Target: DUF3263 domain-containing protein from Microbacterium (possibly a single domain of it): MASWPAMPAPTPADLLDFERAHPRHNGSKEEKIIRELGIGPARYYQLLARVAASPEGMQHDPLTARRVRERGSRRLVA

Starting nanobody binder, numbered sequentially along its chain: EVQLQASGGGLVQPGGSLRLSCAASGIIFSIYLVSWYRQAPGKQREVVATILNDGLTFYQDSVEGRFTISRDMAKNTVYLQMNSLKPEDTAVYFCNALVVLGGATEYWGQGTQVTVSS

Predicted complex (target, then binder):
Amino acid sequence: MASWPAMPAPTPADLLDFERAHPRHNGSKEEKIIRELGIGPARYYQLLARVAASPEGMQHDPLTARRVRERGSRRLVA
Amino acid sequence: EVQLQASGGGLVQPGGSLRLSCAASGIIFSIYLVSWYRQAPGKQREVVATILNDGLTFYQDSVEGRFTISRDMAKNTVYLQMNSLKPEDTAVYFCNALVVLGGATEYWGQGTQVTVSS
Repeated sequence: MASWPAMPAPTPADLLDFERAHPRHNGSKEEKIIRELGIGPARYYQLLARVAASPEGMQHDPLTARRVRERGSRRLVA
Repeated sequence: EVQLQASGGGLVQPGGSLRLSCAASGIIFSIYLVSWYRQAPGKQREVVATILNDGLTFYQDSVEGRFTISRDMAKNTVYLQMNSLKPEDTAVYFCNALVVLGGATEYWGQGTQVTVSS
């Protein structure tokens, strides 16, 4: 039985680059998340939120990171 | 600090329904998302449903169409409605809140047991 290399975990850069390229959620994005990043969509959005709040993420792509943070956090205040 | 109280677990027959609740208290105005996780014996904890602050929801493939995550903002409570339950849904369920206020901090509720058995 041949052993396949494990798909590497997405890095902060991988997650932000993917979000920049695919800003709207839809079924095509879900398929690409699974195929290209090797994780499910729920896990993707969990990781994306953490990376967008991290120093590494803000250094890599500050505009995408800001959009992710603002999309979810401040709209419920008021 | 944010405190989370999960409840609503129990024993049900296959095909049955349960609704889990995750009530948040403390300073909650910066909760970015809430997720339900589950952990079956001998298995790793896994995310089953997530609701973002803007209302967008996501589900693990194995529960989509059967589980629904929702939020009552007046009660600061997130729900997981679980329908058409199967034995493989048996697990301890946890809620998790991700708070983003300058940085990212996770808060976990205590687990609530769900058992699906004949």

All structures and binding outcomes here are computed rather than measured.

## Mutant 1

Problem: Imagine the binder with E to H at position 106. How would its predicted affinity compare?

Solution: It is lower. E106, in the binder's CDR3 loop, forms a salt bridge with target R50. The mutant cannot be placed reliably, but mostly neutral histidine probably gives up that attraction.

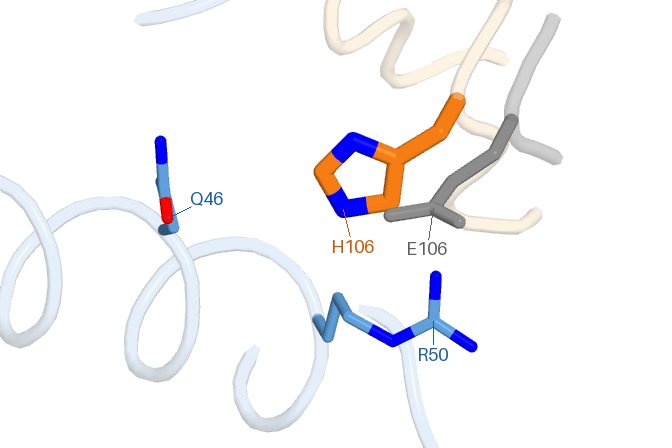
E to H at position 106 beside target Q46 and R50, with the old side chain gray, the new one orange and target residues blue. Throughout, dashed lines are the polar contacts of just the one model drawn; the description keeps to bonds found in a majority of the models.

## Mutant 2

Problem: Would E to K at binder position 106 be a step backward?

Solution: Yes, predicted binding worsens. The new contacts are uncertain, but lysine would set a positive charge against target R50. Both replacements suggest that the negative charge matters.

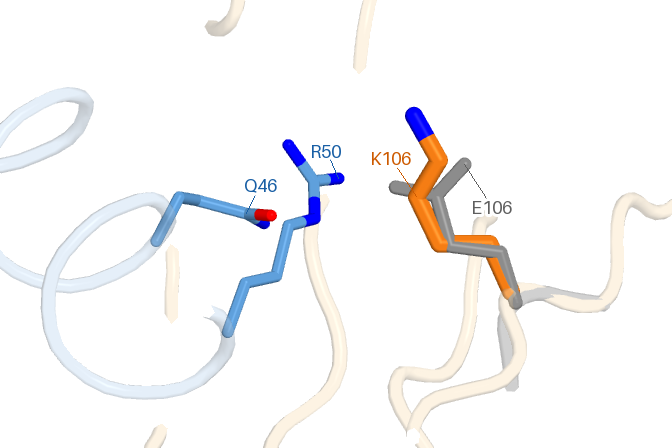
E to K at position 106, laid onto the earlier pose, near target Q46 and R50.

## Mutant 3

Problem: Does L to F at binder position 33 weaken the interaction?

Solution: Yes, the modelled interaction weakens. L33, in CDR1, rests against target Q46. No dependable pose emerges with phenylalanine, whose rigid ring may be too bulky here.

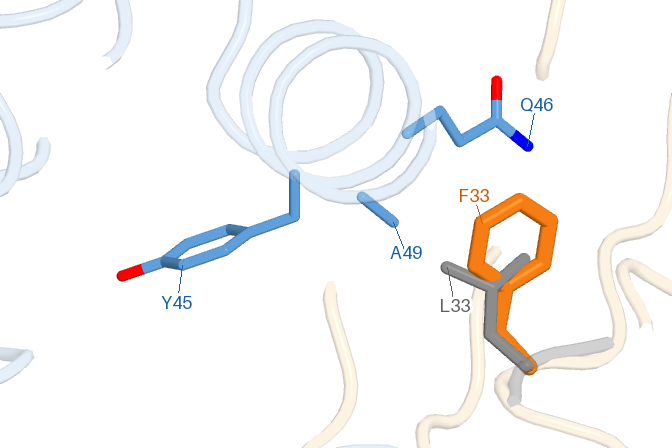
L to F at position 33, with target Y45, Q46 and A49.

## Mutant 4

Problem: Will the target be bound less tightly after F to L at binder position 29 and Y to N at position 32?

Solution: Yes, less tightly, by prediction. In CDR1, F29 touches target V77, while Y32 covers target A49, V68 and G72. Losing two rings plausibly costs nonpolar packing, but the new arrangement is unresolved and neither replacement can be blamed alone.

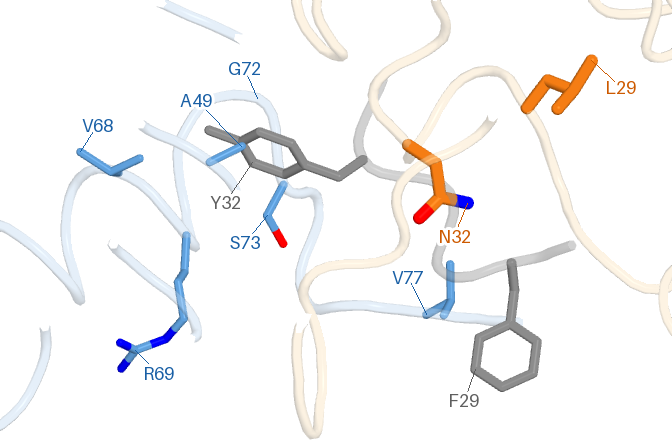
F to L at position 29 and Y to N at position 32, with target A49, V68, G72 and V77.

## Mutant 5

Problem: Imagine T to L at binder position 50 together with F to E at position 58. How would predicted affinity compare?

Solution: It drops. In CDR2, T50 only grazes target A42 and Q46, whereas F58 lies against target H25, P41, A42 and Y45. Charge may suit this largely nonpolar patch poorly, or leucine may crowd it. The mutant's uncertain placement leaves both possibilities open.

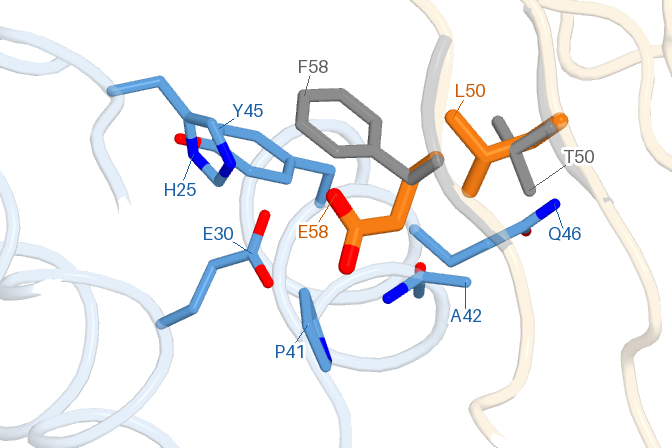
T to L at position 50 and F to E at position 58, laid onto the earlier pose, near target H25, P41, A42 and Y45.

## Mutant 6

Problem: Would L to E at binder position 52 be a step backward?

Solution: Yes, computed binding worsens. L52, in CDR2, leans on the ring of target Y45. Glutamate's contacts cannot be established, but a charged group is probably a poor substitute for that hydrophobic surface.

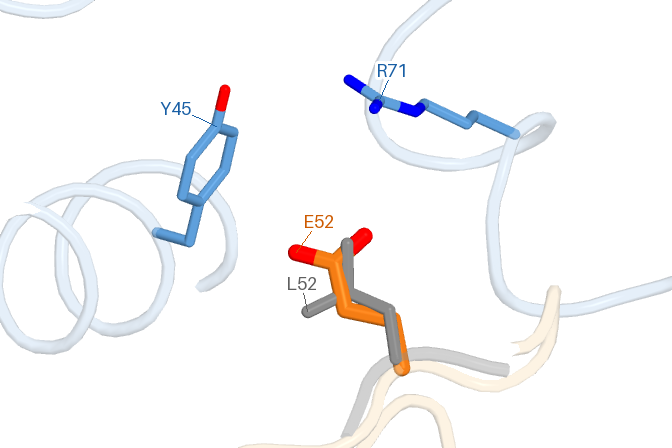
L to E at position 52, laid onto the earlier pose, near target Y45 and R71.

## Mutant 7

Problem: Does A to P at binder position 104 weaken the interaction?

Solution: Yes, it is predicted to. A104 only brushes target R50 and A53, so its contacts explain little. The mutant has no trustworthy pose; proline may restrict the CDR3 backbone unfavorably.

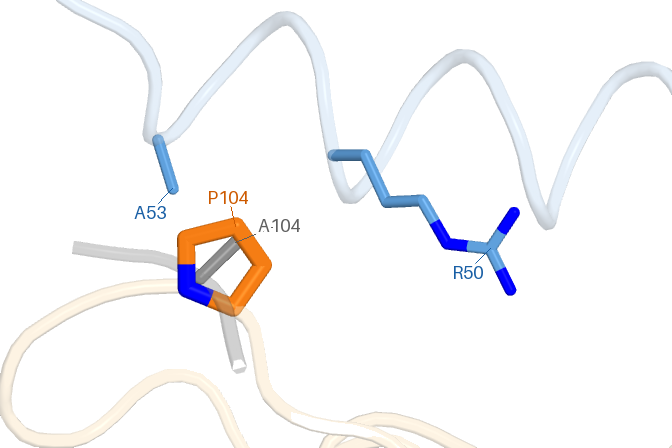
A to P at position 104, with target R50 and A53.

## Mutant 8

Problem: Will the target be bound less tightly after Y to A at binder position 32?

Solution: Yes, a looser hold is expected. Although the mutant's position is unclear, a methyl group could hardly span target A49, V68 and G72 as the ring does.

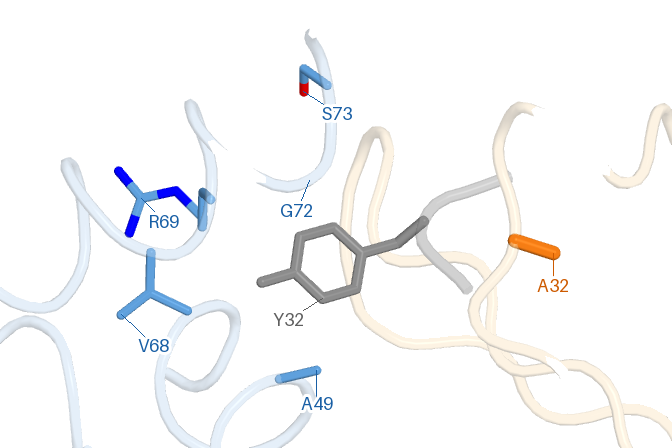
Y to A at position 32, with target A49, V68 and G72.

## Mutant 9

Problem: Imagine the binder with L to N at position 101. How would predicted affinity compare?

Solution: It is higher, and this becomes the best design so far. Neither residue at this CDR3 position touches the target consistently, and binder L98 loses its contact with target A49. The contacts do not explain the gain.

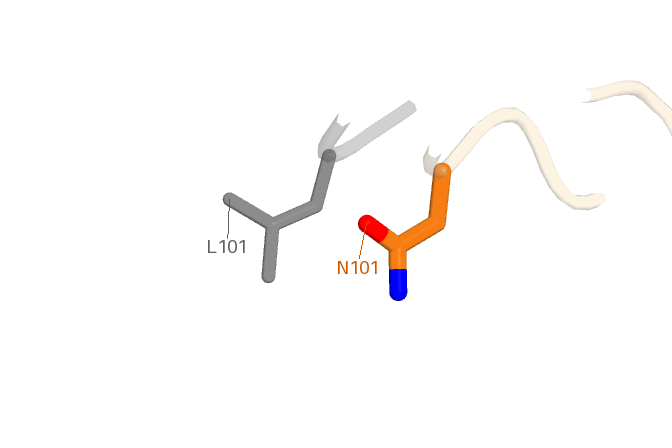
L to N at position 101, with no target residue close enough to draw.

## Mutant 10

Problem: Would F to Y at binder position 58 be a step backward from the best design so far?

Solution: Yes, predicted binding worsens greatly. F58 now nestles among target H25, E30, P41, A42 and Y45. The mutant cannot be positioned with confidence, but this snug site may have no room for an added hydroxyl.

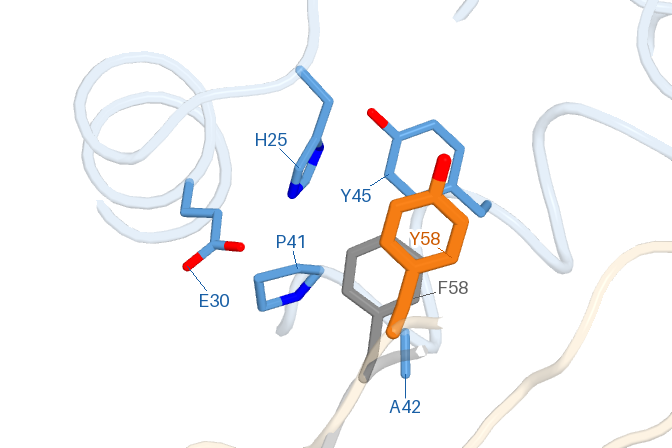
F to Y at position 58, with target H25, E30, P41, A42 and Y45.

## Mutant 11

Problem: Does D to E at binder position 54 weaken the interaction?

Solution: No, the modelled interaction tightens. In the best design so far, D54 of CDR2 hardly reaches target R71. E54 lies against it and forms a salt bridge, probably thanks to its extra carbon. Binder Y32 and V100 also gain contacts with target V68 and R69, respectively. E54 is carried forward alongside N101.

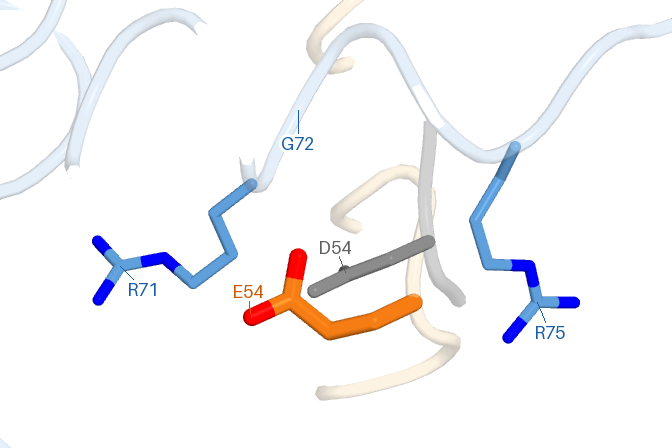
D to E at position 54, with target R71, G72 and R75.

## Mutant 12

Problem: Will the target be bound less tightly after L to Y at binder position 33?

Solution: Yes, far less tightly, by prediction. Leucine's contact with target Q46 gives way to an unresolved arrangement. As with phenylalanine, an aromatic ring seems too large here.

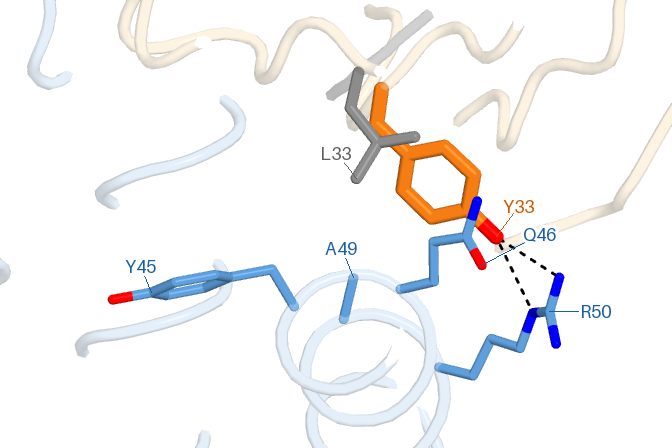
L to Y at position 33, with target Y45, Q46, A49 and R50.

## Mutant 13

Problem: Imagine the best design so far with F to Y at position 29. How would predicted affinity compare?

Solution: It is roughly unchanged. F29 skims target R75 and L76, while Y29 settles against R75. This peripheral contact apparently adds little, and F29 stays.

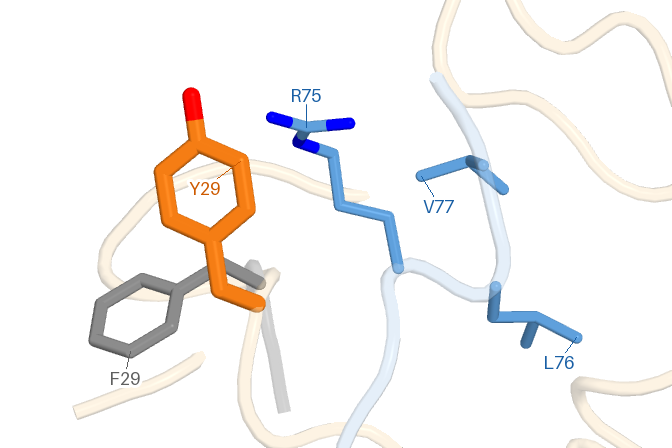
F to Y at position 29, with target R75, L76 and V77.

## Mutant 14

Problem: Would F to L at binder position 58 be a step backward?

Solution: No, in the predictions it is more like standing still. Leucine keeps target P41, A42 and Y45 but loses H25, while binder V47 gains a contact with A42. Nonpolar character seems to matter more here than a ring. F58 is retained.

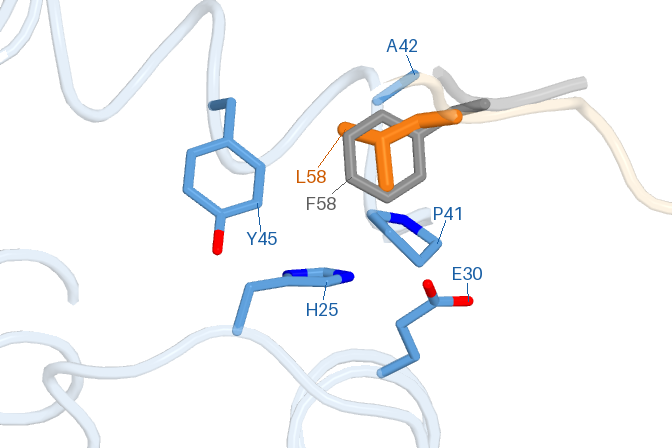
F to L at position 58, with target H25, P41, A42 and Y45.

## Mutant 15

Problem: Do Y to F at binder position 32 and L to V at position 56 weaken the interaction?

Solution: No, the computed interaction tightens, and both are carried forward. F32 gives up tyrosine's hydrogen bond to the target V68 backbone, keeps A49, V68 and G72, and adds Y45. V56, in CDR2, touches target H25 as leucine did.

Binder I31 gains target L76 and binder L98 regains target A49, while E54 keeps its salt bridge with less packing against R71. Better nonpolar packing may explain the gain, but neither replacement can be credited alone.

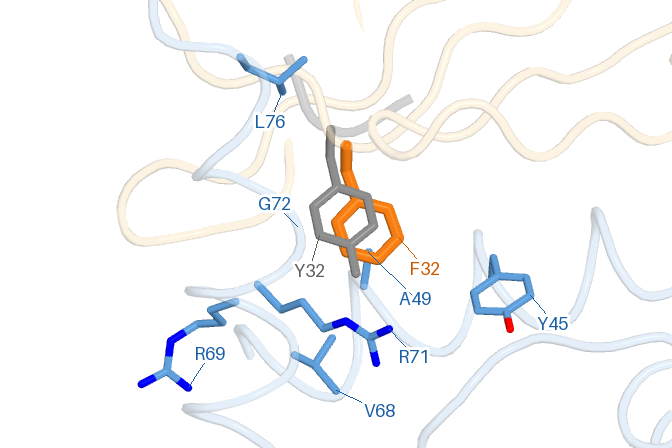
Y to F at position 32, with target Y45, A49, V68 and G72.

## Mutant 16

Problem: Will the target be bound less tightly after F to L at binder position 32?

Solution: Yes, a much weaker hold is expected. F32 spans target Y45, A49, V68 and G72, while the leucine mutant finds no convincing pose. Hydrophobicity alone seems insufficient without a broad, flat ring.

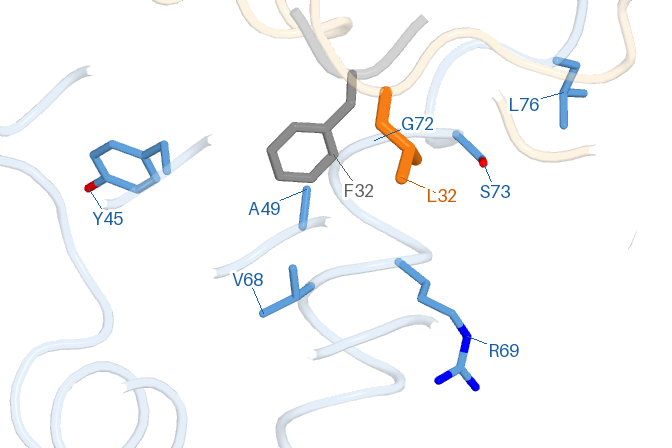
F to L at position 32, with target Y45, A49, V68 and G72.

## Mutant 17

Problem: Imagine I to L at binder position 31 together with E to D at position 54. How would predicted affinity compare?

Solution: It is far lower. I31, in CDR1, contacts target L76, and E54 pairs with target R71. Shortening the acid reverses an earlier gain, but leucine's different branching may also matter. The mutant's contacts are unknown, and the two effects cannot be separated.

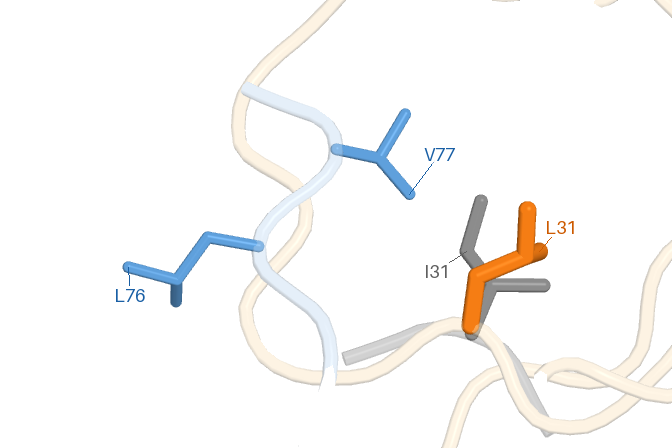
I to L at position 31, with target L76 and V77.

## The best design

Mutant 15 is best overall, carrying Y to F at position 32, D to E at position 54, L to V at position 56 and L to N at position 101. It is predicted to bind far better than the starting binder, with moderate confidence in the modelled interface.

Its sequence is: EVQLQASGGGLVQPGGSLRLSCAASGIIFSIFLVSWYRQAPGKQREVVATILNEGVTFYQDSVEGRFTISRDMAKNTVYLQMNSLKPEDTAVYFCNALVVNGGATEYWGQGTQVTVSS

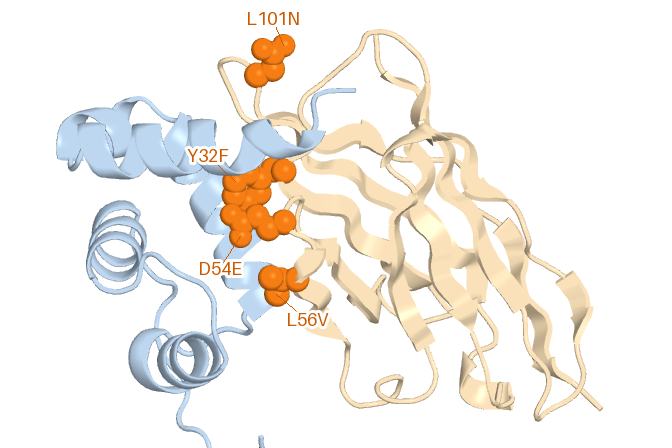
The final complex, with the target pale blue, the binder pale orange and side chains that differ from the start as orange spheres.

## What this target wants

The predictions favor a nonpolar center on the target's helices. Binder position 32 does best with an aromatic ring over target Y45, A49, V68 and G72. Leucine suits binder positions 33 and 52 beside target Y45, and either phenylalanine or leucine suits position 58 against target P41, A42 and Y45.

Around that center, they favor glutamates at binder positions 54 and 106, paired with target R71 and R50. Hydrogen bonds from binder Y37 to target Q46 and from binder N53 to the target G72 backbone also appear, though neither is tested. Asparagine is preferred to leucine at binder position 101, for unclear reasons.

The predictions disfavor smaller, nonaromatic side chains at binder position 32, aromatic rings at 33, glutamate at 52, tyrosine at 58, proline at 104 and loss of the negative charge at 106.